Scientist: How does the starting antibody Fv sit on this pathogenicity island protein?

The target is: MQAVKEDYNLDEQAQRIGLITGISNEIYYCSISYLSTVYLEYIDNTWTAWRESYIPKLNKRTSYKVIATGSFELVLARLKNYLNYIKRSK

The starting design is: VH: QVQLQQSGPRLVRPSQTLSLTCAISGDSISGNVYAWSWIRQSPSRGLEWLGRTKVAPVRINDYAVSVKSRITVNPDTSRNQFTLQLNSVTPEDTALYYCARSKVAFRIGPFDYWGQGTLVTVSS VL: QSALTQPASVSGSPGQSITISCTGTSSNIGGYDSVSWYQQHPDKAPKVLLYDVSKRASGVSSRFSGSKSGNTASLTISGLQAEDQADYHCSSFGDDYPYVFGGGTKLTVL

The two are predicted to dock like this:
Amino acid sequence: MQAVKEDYNLDEQAQRIGLITGISNEIYYCSISYLSTVYLEYIDNTWTAWRESYIPKLNKRTSYKVIATGSFELVLARLKNYLNYIKRSK
Amino acid sequence: QVQLQQSGPRLVRPSQTLSLTCAISGDSISGNVYAWSWIRQSPSRGLEWLGRTKVAPVRINDYAVSVKSRITVNPDTSRNQFTLQLNSVTPEDTALYYCARSKVAFRIGPFDYWGQGTLVTVSS
Amino acid sequence: QSALTQPASVSGSPGQSITISCTGTSSNIGGYDSVSWYQQHPDKAPKVLLYDVSKRASGVSSRFSGSKSGNTASLTISGLQAEDQADYHCSSFGDDYPYVFGGGTKLTVL
Repeated sequence: MQAVKEDYNLDEQAQRIGLITGISNEIYYCSISYLSTVYLEYIDNTWTAWRESYIPKLNKRTSYKVIATGSFELVLARLKNYLNYIKRSK
Repeated sequence: QVQLQQSGPRLVRPSQTLSLTCAISGDSISGNVYAWSWIRQSPSRGLEWLGRTKVAPVRINDYAVSVKSRITVNPDTSRNQFTLQLNSVTPEDTALYYCARSKVAFRIGPFDYWGQGTLVTVSS
Repeated sequence: QSALTQPASVSGSPGQSITISCTGTSSNIGGYDSVSWYQQHPDKAPKVLLYDVSKRASGVSSRFSGSKSGNTASLTISGLQAEDQADYHCSSFGDDYPYVFGGGTKLTVL
């Protein structure tokens, strides 16, 4: 993986839609409830937005769901729409 | 460099509570992309994952089904450490106990840093 | 009572290649690409060698490689050296719990 240039600031783009930087240029996240977190992660030369949810009553590990895969710009846009949808549904 | 330093008693009597501490340096337990686990090793069972804690953005703990009724893993963010409590121990809980870190990732990742290990004997 | 099956021991001579198998089910190795391998020398904590089936951890020699086919993962060590003598553990993600381990394999270098 080749590093992204410092003047191409993925951290700022992620922050603009409400994500927190976990590891710069690798993973960003935000909580959508006290049991669920969304992540934007660089995996195998692509970006993946995914959701982790914990279900304590079932004594099971957290569940994982893919939201989108693709370029940073595409996945960031898809994740922004998903987060807005979650807000409206609550 | 990230280092995990373990402490706690090495001899515990049956029916008592096993308690171990893992102190973290070079990283923060409040880190938003890491989970902190306890793993034990015995000749008969090999390596066995017991449980983990993830502190941020919300606290989430996962425990192995085999010990879920007896285990608690507690973070202490002010001291940058986390603890294992295993209640009602029997001689089958005799093992070498490790703490370890893993990265939160879509593919559940490896334990990249381990403590030095603590051999705990459960015996009368 | 390990969820993943490894041979108890494997041996080889310096310079040879050996392979250690790790067999699970469709509920773990077969269903996920989250196999990891750890090297453990006597009286030391395990050290990660490989993750995500075939990716090497930082600083790990290219002599270590990994693969999987179906429900079986493999660690291959080429050009065996004396310091490779250790225990080797596999692990995988599984449906029932996030971390299942093999029973370990003792590698002897003769």

Colleague: Its heavy-chain loops lie across the target's strands, mixing nonpolar packing with salt bridges to target Glu26, Asp44 and Glu52. Light-chain Lys55 also pairs with target Asp44. Numbering is sequential along each chain. All structures and outcomes here come from comparing computed predictions, not from measurement.

Scientist: Heavy-chain Lys103 rests on target Ile23 and forms the bridge to Glu26. Does Lys103 to Met damage the interface?

Colleague: Yes, predicted binding suffers badly, and no reliable pose emerges. Methionine is long but uncharged, which suggests the salt bridge matters.

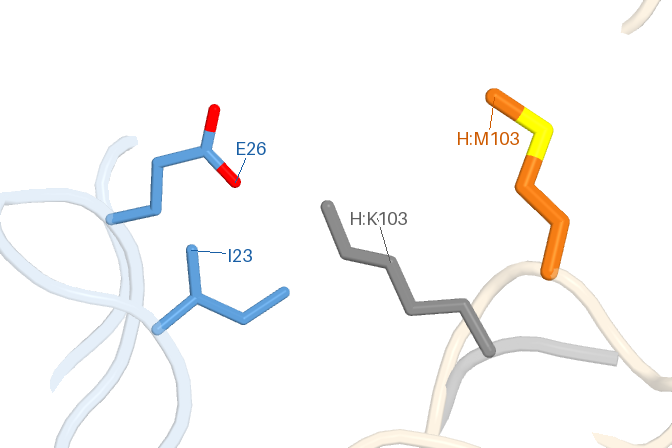
Heavy-chain Lys103 to Met is overlaid on the earlier pose, with the old side chain gray, the new one orange, and target Ile23 and Glu26 blue. Throughout, dashed lines are the polar contacts of just the one model drawn; the text goes by what most predictions agree on, which may be fewer bonds.

Scientist: Heavy-chain Asn32 touches and hydrogen-bonds to target Tyr29. Would Asn32 to Gly make the binder better?

Colleague: Probably, yes; it ranks higher and becomes the parent sequence for subsequent candidates. Glycine bonds to that tyrosine through its backbone, perhaps fitting more easily without a side chain.

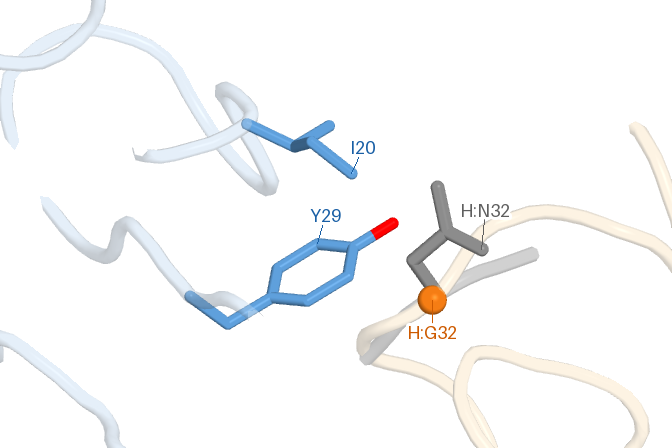
Heavy-chain Asn32 to Gly is shown with target Ile20 and Tyr29.

Scientist: Heavy-chain Pro57 lies against target Tyr29 and Thr37. Would Pro57 to Asn, plus heavy-chain Lys103 to Pro at the target Ile23 and Glu26 contact, bind better or worse?

Colleague: Far worse than the parent sequence, by prediction, with no dependable pose. Losing the lysine's charge may suffice, but the two effects aren't separated.

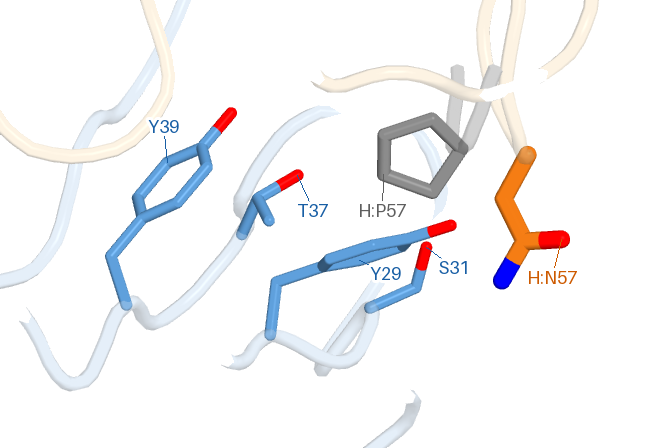
Heavy-chain Pro57 to Asn is overlaid on the earlier pose near target Tyr29 and Thr37.

Scientist: Heavy-chain Val33 nestles among target Gly22, Ile23, Ile27 and Tyr29. Rate Val33 to Tyr as positive, negative or null for affinity.

Colleague: Strongly negative, the prediction says. The binder's placement becomes uncertain, plausibly because the ring overfills a small nonpolar site.

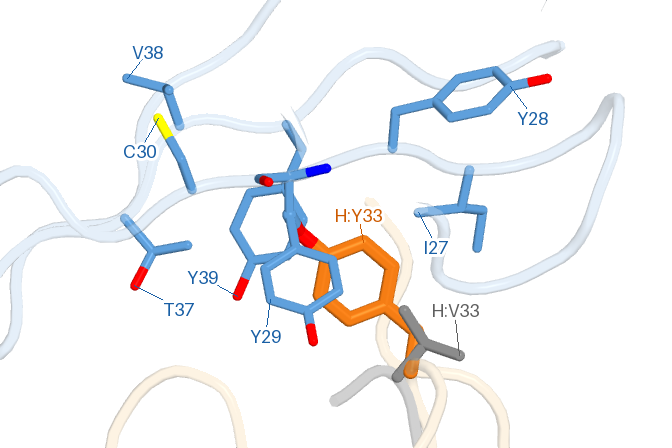
Heavy-chain Val33 to Tyr is shown with target Ile27, Tyr29 and Tyr39.

Scientist: Heavy-chain Ala105 only grazes target Glu41 and Trp50. Does Ala105 to Tyr harm the interface?

Colleague: Yes, binding is expected to suffer. Tyrosine makes fuller contact with both residues, so the contacts don't explain the decline.

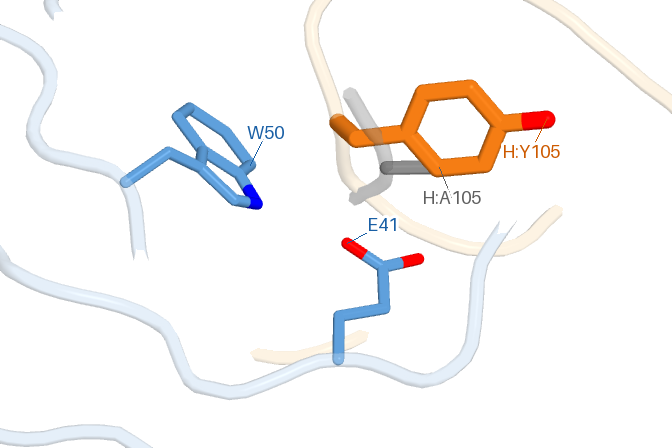
Heavy-chain Ala105 to Tyr appears beside target Glu41 and Trp50.

Scientist: Heavy-chain Phe106 sits against target Ile43, Trp50, Tyr64 and Val66, with a backbone hydrogen bond to Glu41. Would Phe106 to Pro help?

Colleague: Probably not; it looks worse, and its pose is unsettled. Proline lacks both the aromatic ring and the backbone NH, so packing and hydrogen bonding could both suffer.

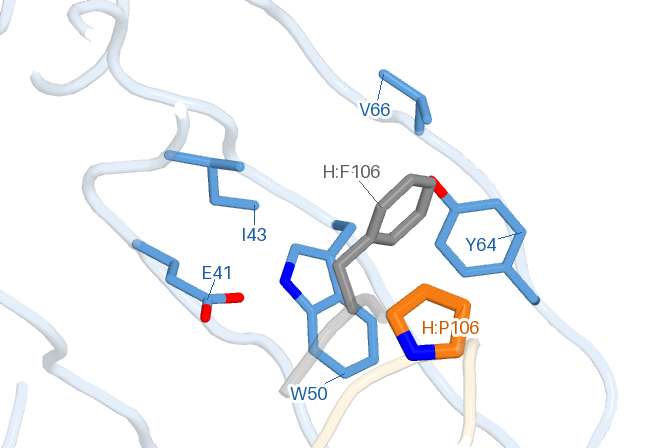
Heavy-chain Phe106 to Pro appears with target Glu41, Ile43, Trp50, Tyr64 and Val66.

Scientist: Would heavy-chain Val33 to Leu, amid target Gly22, Ile23, Ile27 and Tyr29, bind better or worse?

Colleague: Worse than the parent sequence, as modelled. Leucine loses target Ile23, and heavy-chain Lys54 loses its hydrogen bond to target Tyr39. Even one extra carbon may shift the fit.

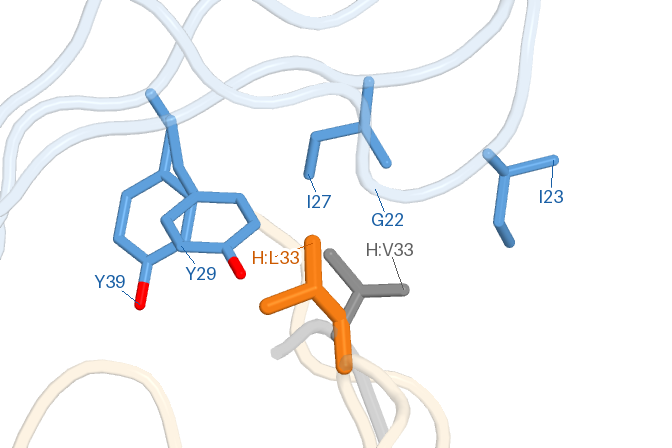
Heavy-chain Val33 to Leu is shown among target Gly22, Ile23, Ile27 and Tyr29.

Scientist: Heavy-chain Gly32 bonds to target Tyr29, while heavy-chain Ala105 brushes target Glu41 and Trp50. How do you rate Gly32 to Ile with Ala105 to Val?

Colleague: Strongly negative for predicted affinity, with no trustworthy pose. Either branched side chain might crowd its loop, but neither can be blamed alone.

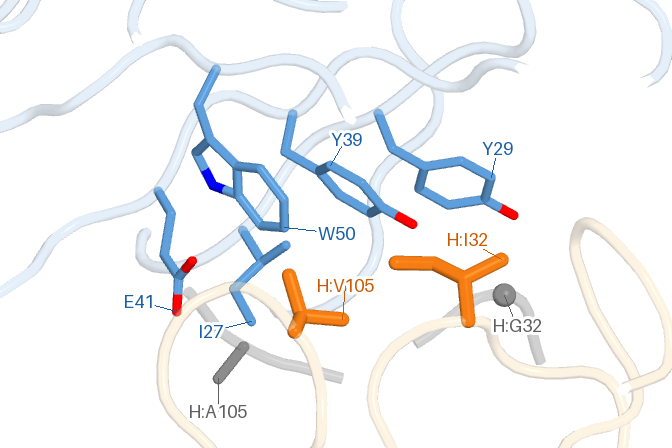
Heavy-chain Gly32 to Ile and Ala105 to Val appear with target Tyr29, Glu41 and Trp50.

Scientist: Does heavy-chain Gly32 to Arg alone, at that backbone bond to target Tyr29, damage the interface?

Colleague: Yes, computed binding falls sharply, and the binder cannot be placed with confidence. This fits a position with little room for a large side chain.

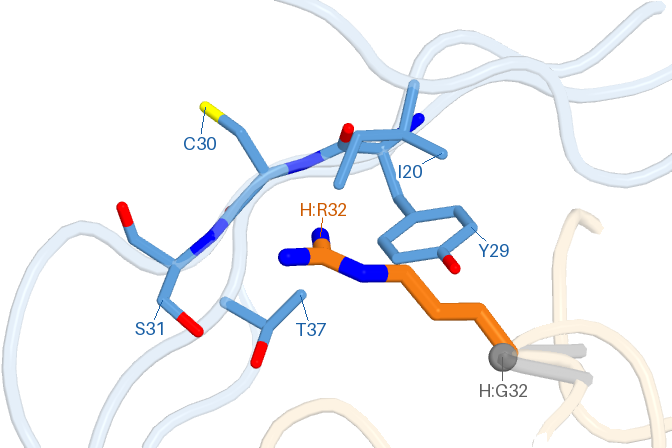
Heavy-chain Gly32 to Arg is overlaid on the earlier pose near target Ile20 and Tyr29.

Scientist: Heavy-chain Arg107 forms a salt bridge with target Asp44. Would Arg107 to Leu improve the binder?

Colleague: Probably not; it looks worse, with an uncertain pose. Leucine cannot pair with the aspartate's charge, which is the likely cost.

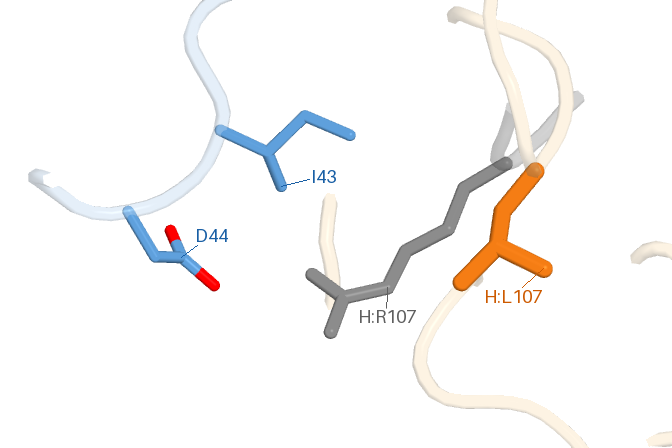
Heavy-chain Arg107 to Leu appears beside target Ile43 and Asp44.

Scientist: Heavy-chain Val58 leans on target Tyr34. Would the Val58 to Ile candidate bind better or worse?

Colleague: Neither; it is predicted to be about the same, so valine stays. Isoleucine also reaches target Leu35 and Ser36, apparently to little advantage.

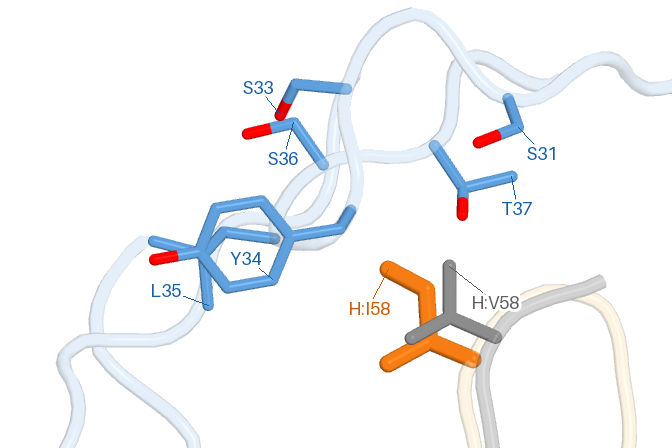
Heavy-chain Val58 to Ile is shown with target Tyr34, Leu35 and Ser36.

Scientist: Rate heavy-chain Arg107 to Tyr, again at the bridge to target Asp44.

Colleague: Strongly negative in the prediction, without a settled pose. Neither an aliphatic nor an aromatic replacement serves, pointing to a need for positive charge.

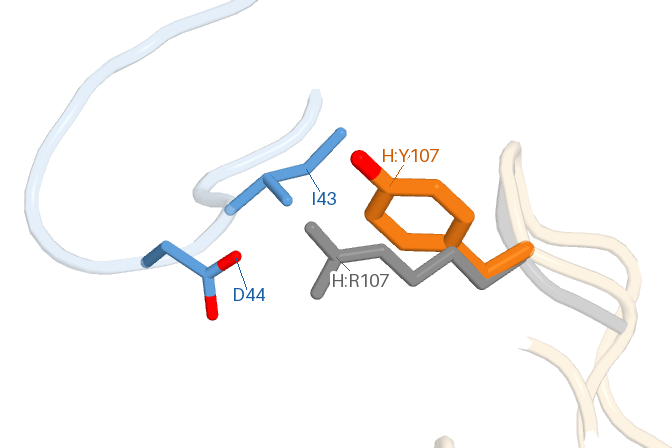
Heavy-chain Arg107 to Tyr appears beside target Ile43 and Asp44.

Scientist: Heavy-chain Ile60 contacts target Tyr54. Does Ile60 to Met hurt the interface?

Colleague: No, binding is expected to hold, though the parent sequence keeps isoleucine. Methionine adds contact with target Leu35, while heavy-chain Lys54 loses its bond to target Tyr39; these may cancel.

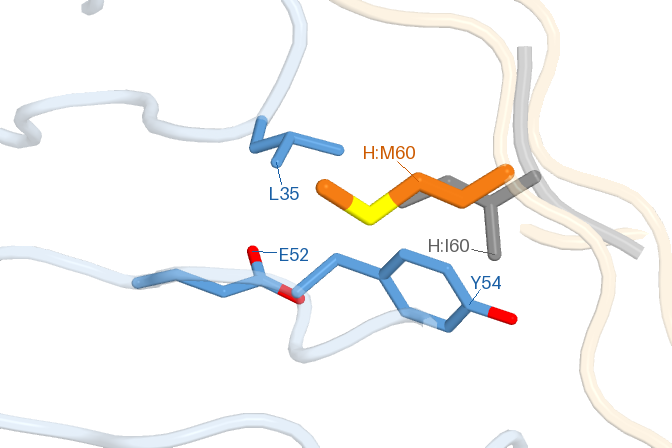
Heavy-chain Ile60 to Met is shown with target Leu35, Glu52 and Tyr54.

Scientist: Heavy-chain Tyr34 scarcely reaches target Ile23. Would Tyr34 to Ala make the binder better?

Colleague: Probably not; it looks far worse and gives no reliable pose. So slight a contact doesn't explain that, but the ring may support the antibody's own loops.

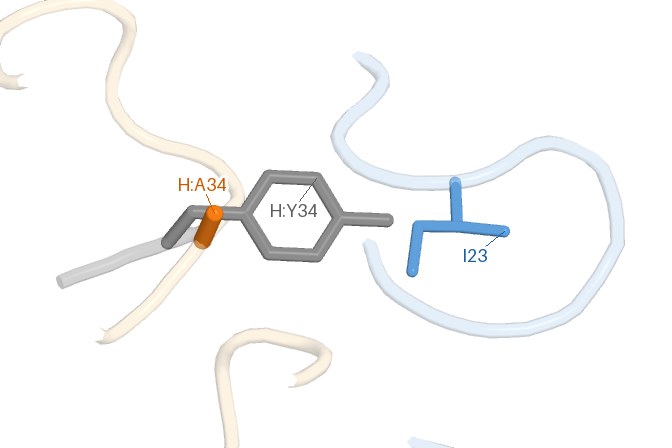
Heavy-chain Tyr34 to Ala appears near target Ile23.

Scientist: Would heavy-chain Ala105 to Ile, where alanine skims target Glu41 and Trp50, bind better or worse?

Colleague: Far worse than the parent sequence, as computed, with its placement unresolved. Every candidate enlarging this residue ranks lower, suggesting that the loop needs something small here.

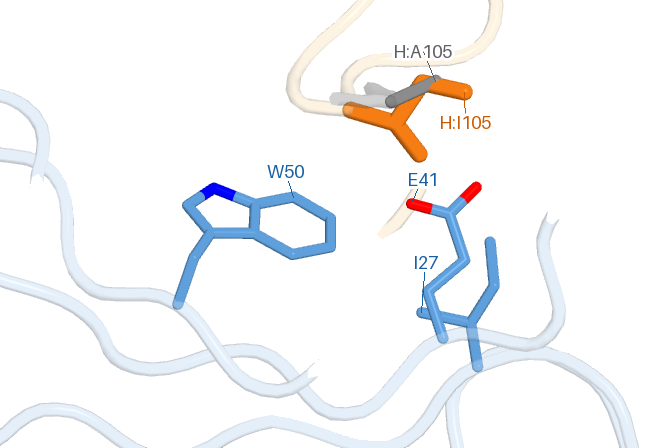
Heavy-chain Ala105 to Ile is shown with target Ile27, Glu41 and Trp50.

Scientist: Light-chain Phe93 has no consistent contact with the target. Is Phe93 to Glu positive, negative or null?

Colleague: Strongly positive for predicted affinity, and it joins the parent sequence. Glutamate lies against target Lys60 and forms a salt bridge, probably supplying an anchor on that loop that phenylalanine cannot.

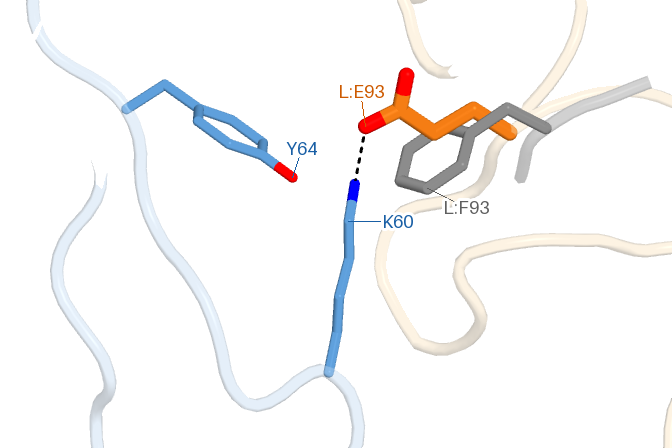
Light-chain Phe93 to Glu appears with target Lys60 and Tyr64.

Scientist: Neither heavy-chain Gly31 nor Ala35 steadily touches the target. Does Gly31 to Ser with Ala35 to Tyr damage the interface?

Colleague: No, modelled binding benefits greatly, and both mutations are carried forward. Heavy-chain Tyr35 hydrogen-bonds to target Glu52, while heavy-chain Ser31 makes no lasting contact. Heavy-chain Gly32 gains a backbone hydrogen bond to target Tyr39, heavy-chain Arg52 bonds to target Thr62, and heavy-chain Val58 meets target Ser36. Tyrosine's reach and hydroxyl may help seat the loops, but neither mutation is tested alone.

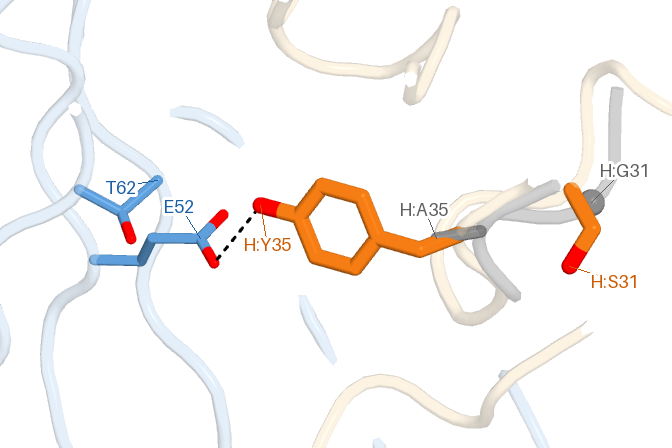
Heavy-chain Gly31 to Ser and Ala35 to Tyr appear with target Glu52 and Thr62.

Scientist: Heavy-chain Val33 still touches target Gly22, Ile23, Ile27 and Tyr29. Would Val33 to Phe improve things?

Colleague: Probably not; it looks far worse. Phenylalanine loses target Ile27, and heavy-chain Asp62 loses its hydrogen bond to the backbone of target Arg61. As with tyrosine and leucine, extra bulk likely disturbs the fit.

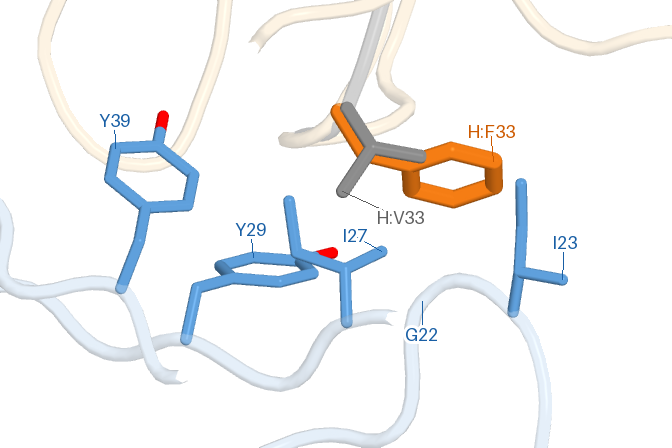
Heavy-chain Val33 to Phe is shown among target Gly22, Ile23, Ile27 and Tyr29.

Scientist: Which candidate ranks best overall?

Colleague: The one combining heavy-chain Gly31 to Ser, Asn32 to Gly and Ala35 to Tyr with light-chain Phe93 to Glu. It ranks far above the start, with a confidently predicted interface.

Its sequence is: VH: QVQLQQSGPRLVRPSQTLSLTCAISGDSISSGVYYWSWIRQSPSRGLEWLGRTKVAPVRINDYAVSVKSRITVNPDTSRNQFTLQLNSVTPEDTALYYCARSKVAFRIGPFDYWGQGTLVTVSS VL: QSALTQPASVSGSPGQSITISCTGTSSNIGGYDSVSWYQQHPDKAPKVLLYDVSKRASGVSSRFSGSKSGNTASLTISGLQAEDQADYHCSSEGDDYPYVFGGGTKLTVL

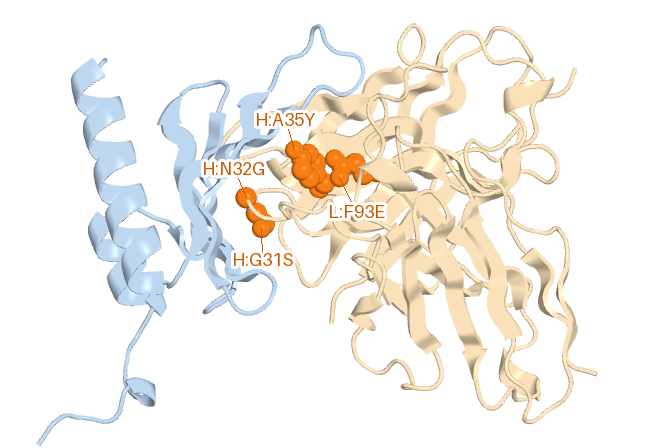
The whole final complex shows the target in pale blue, the binder in pale orange, and side chains differing from the start as orange spheres.

Scientist: What does this target want from a binder?

Colleague: The predictions favor complementary charges: heavy-chain Lys103 and Arg107 facing target Glu26 and Asp44, and light-chain Glu93 facing target Lys60. They also favor nonpolar side chains sized to their sites, with compact heavy-chain Val33 against target Ile23 and Ile27, and aromatic heavy-chain Phe106 on the patch around target Trp50.

Elsewhere on the heavy chain, they prefer glycine at 32, tyrosine at 34, alanine at 105, and Ser31 together with the hydrogen-bonding Tyr35. Positions 58 and 60 tolerate similar nonpolar replacements. On that same chain, they argue against enlarging 32, 33 or 105, removing the charge at 103 or 107, and giving up the aromatic ring at 34 or 106.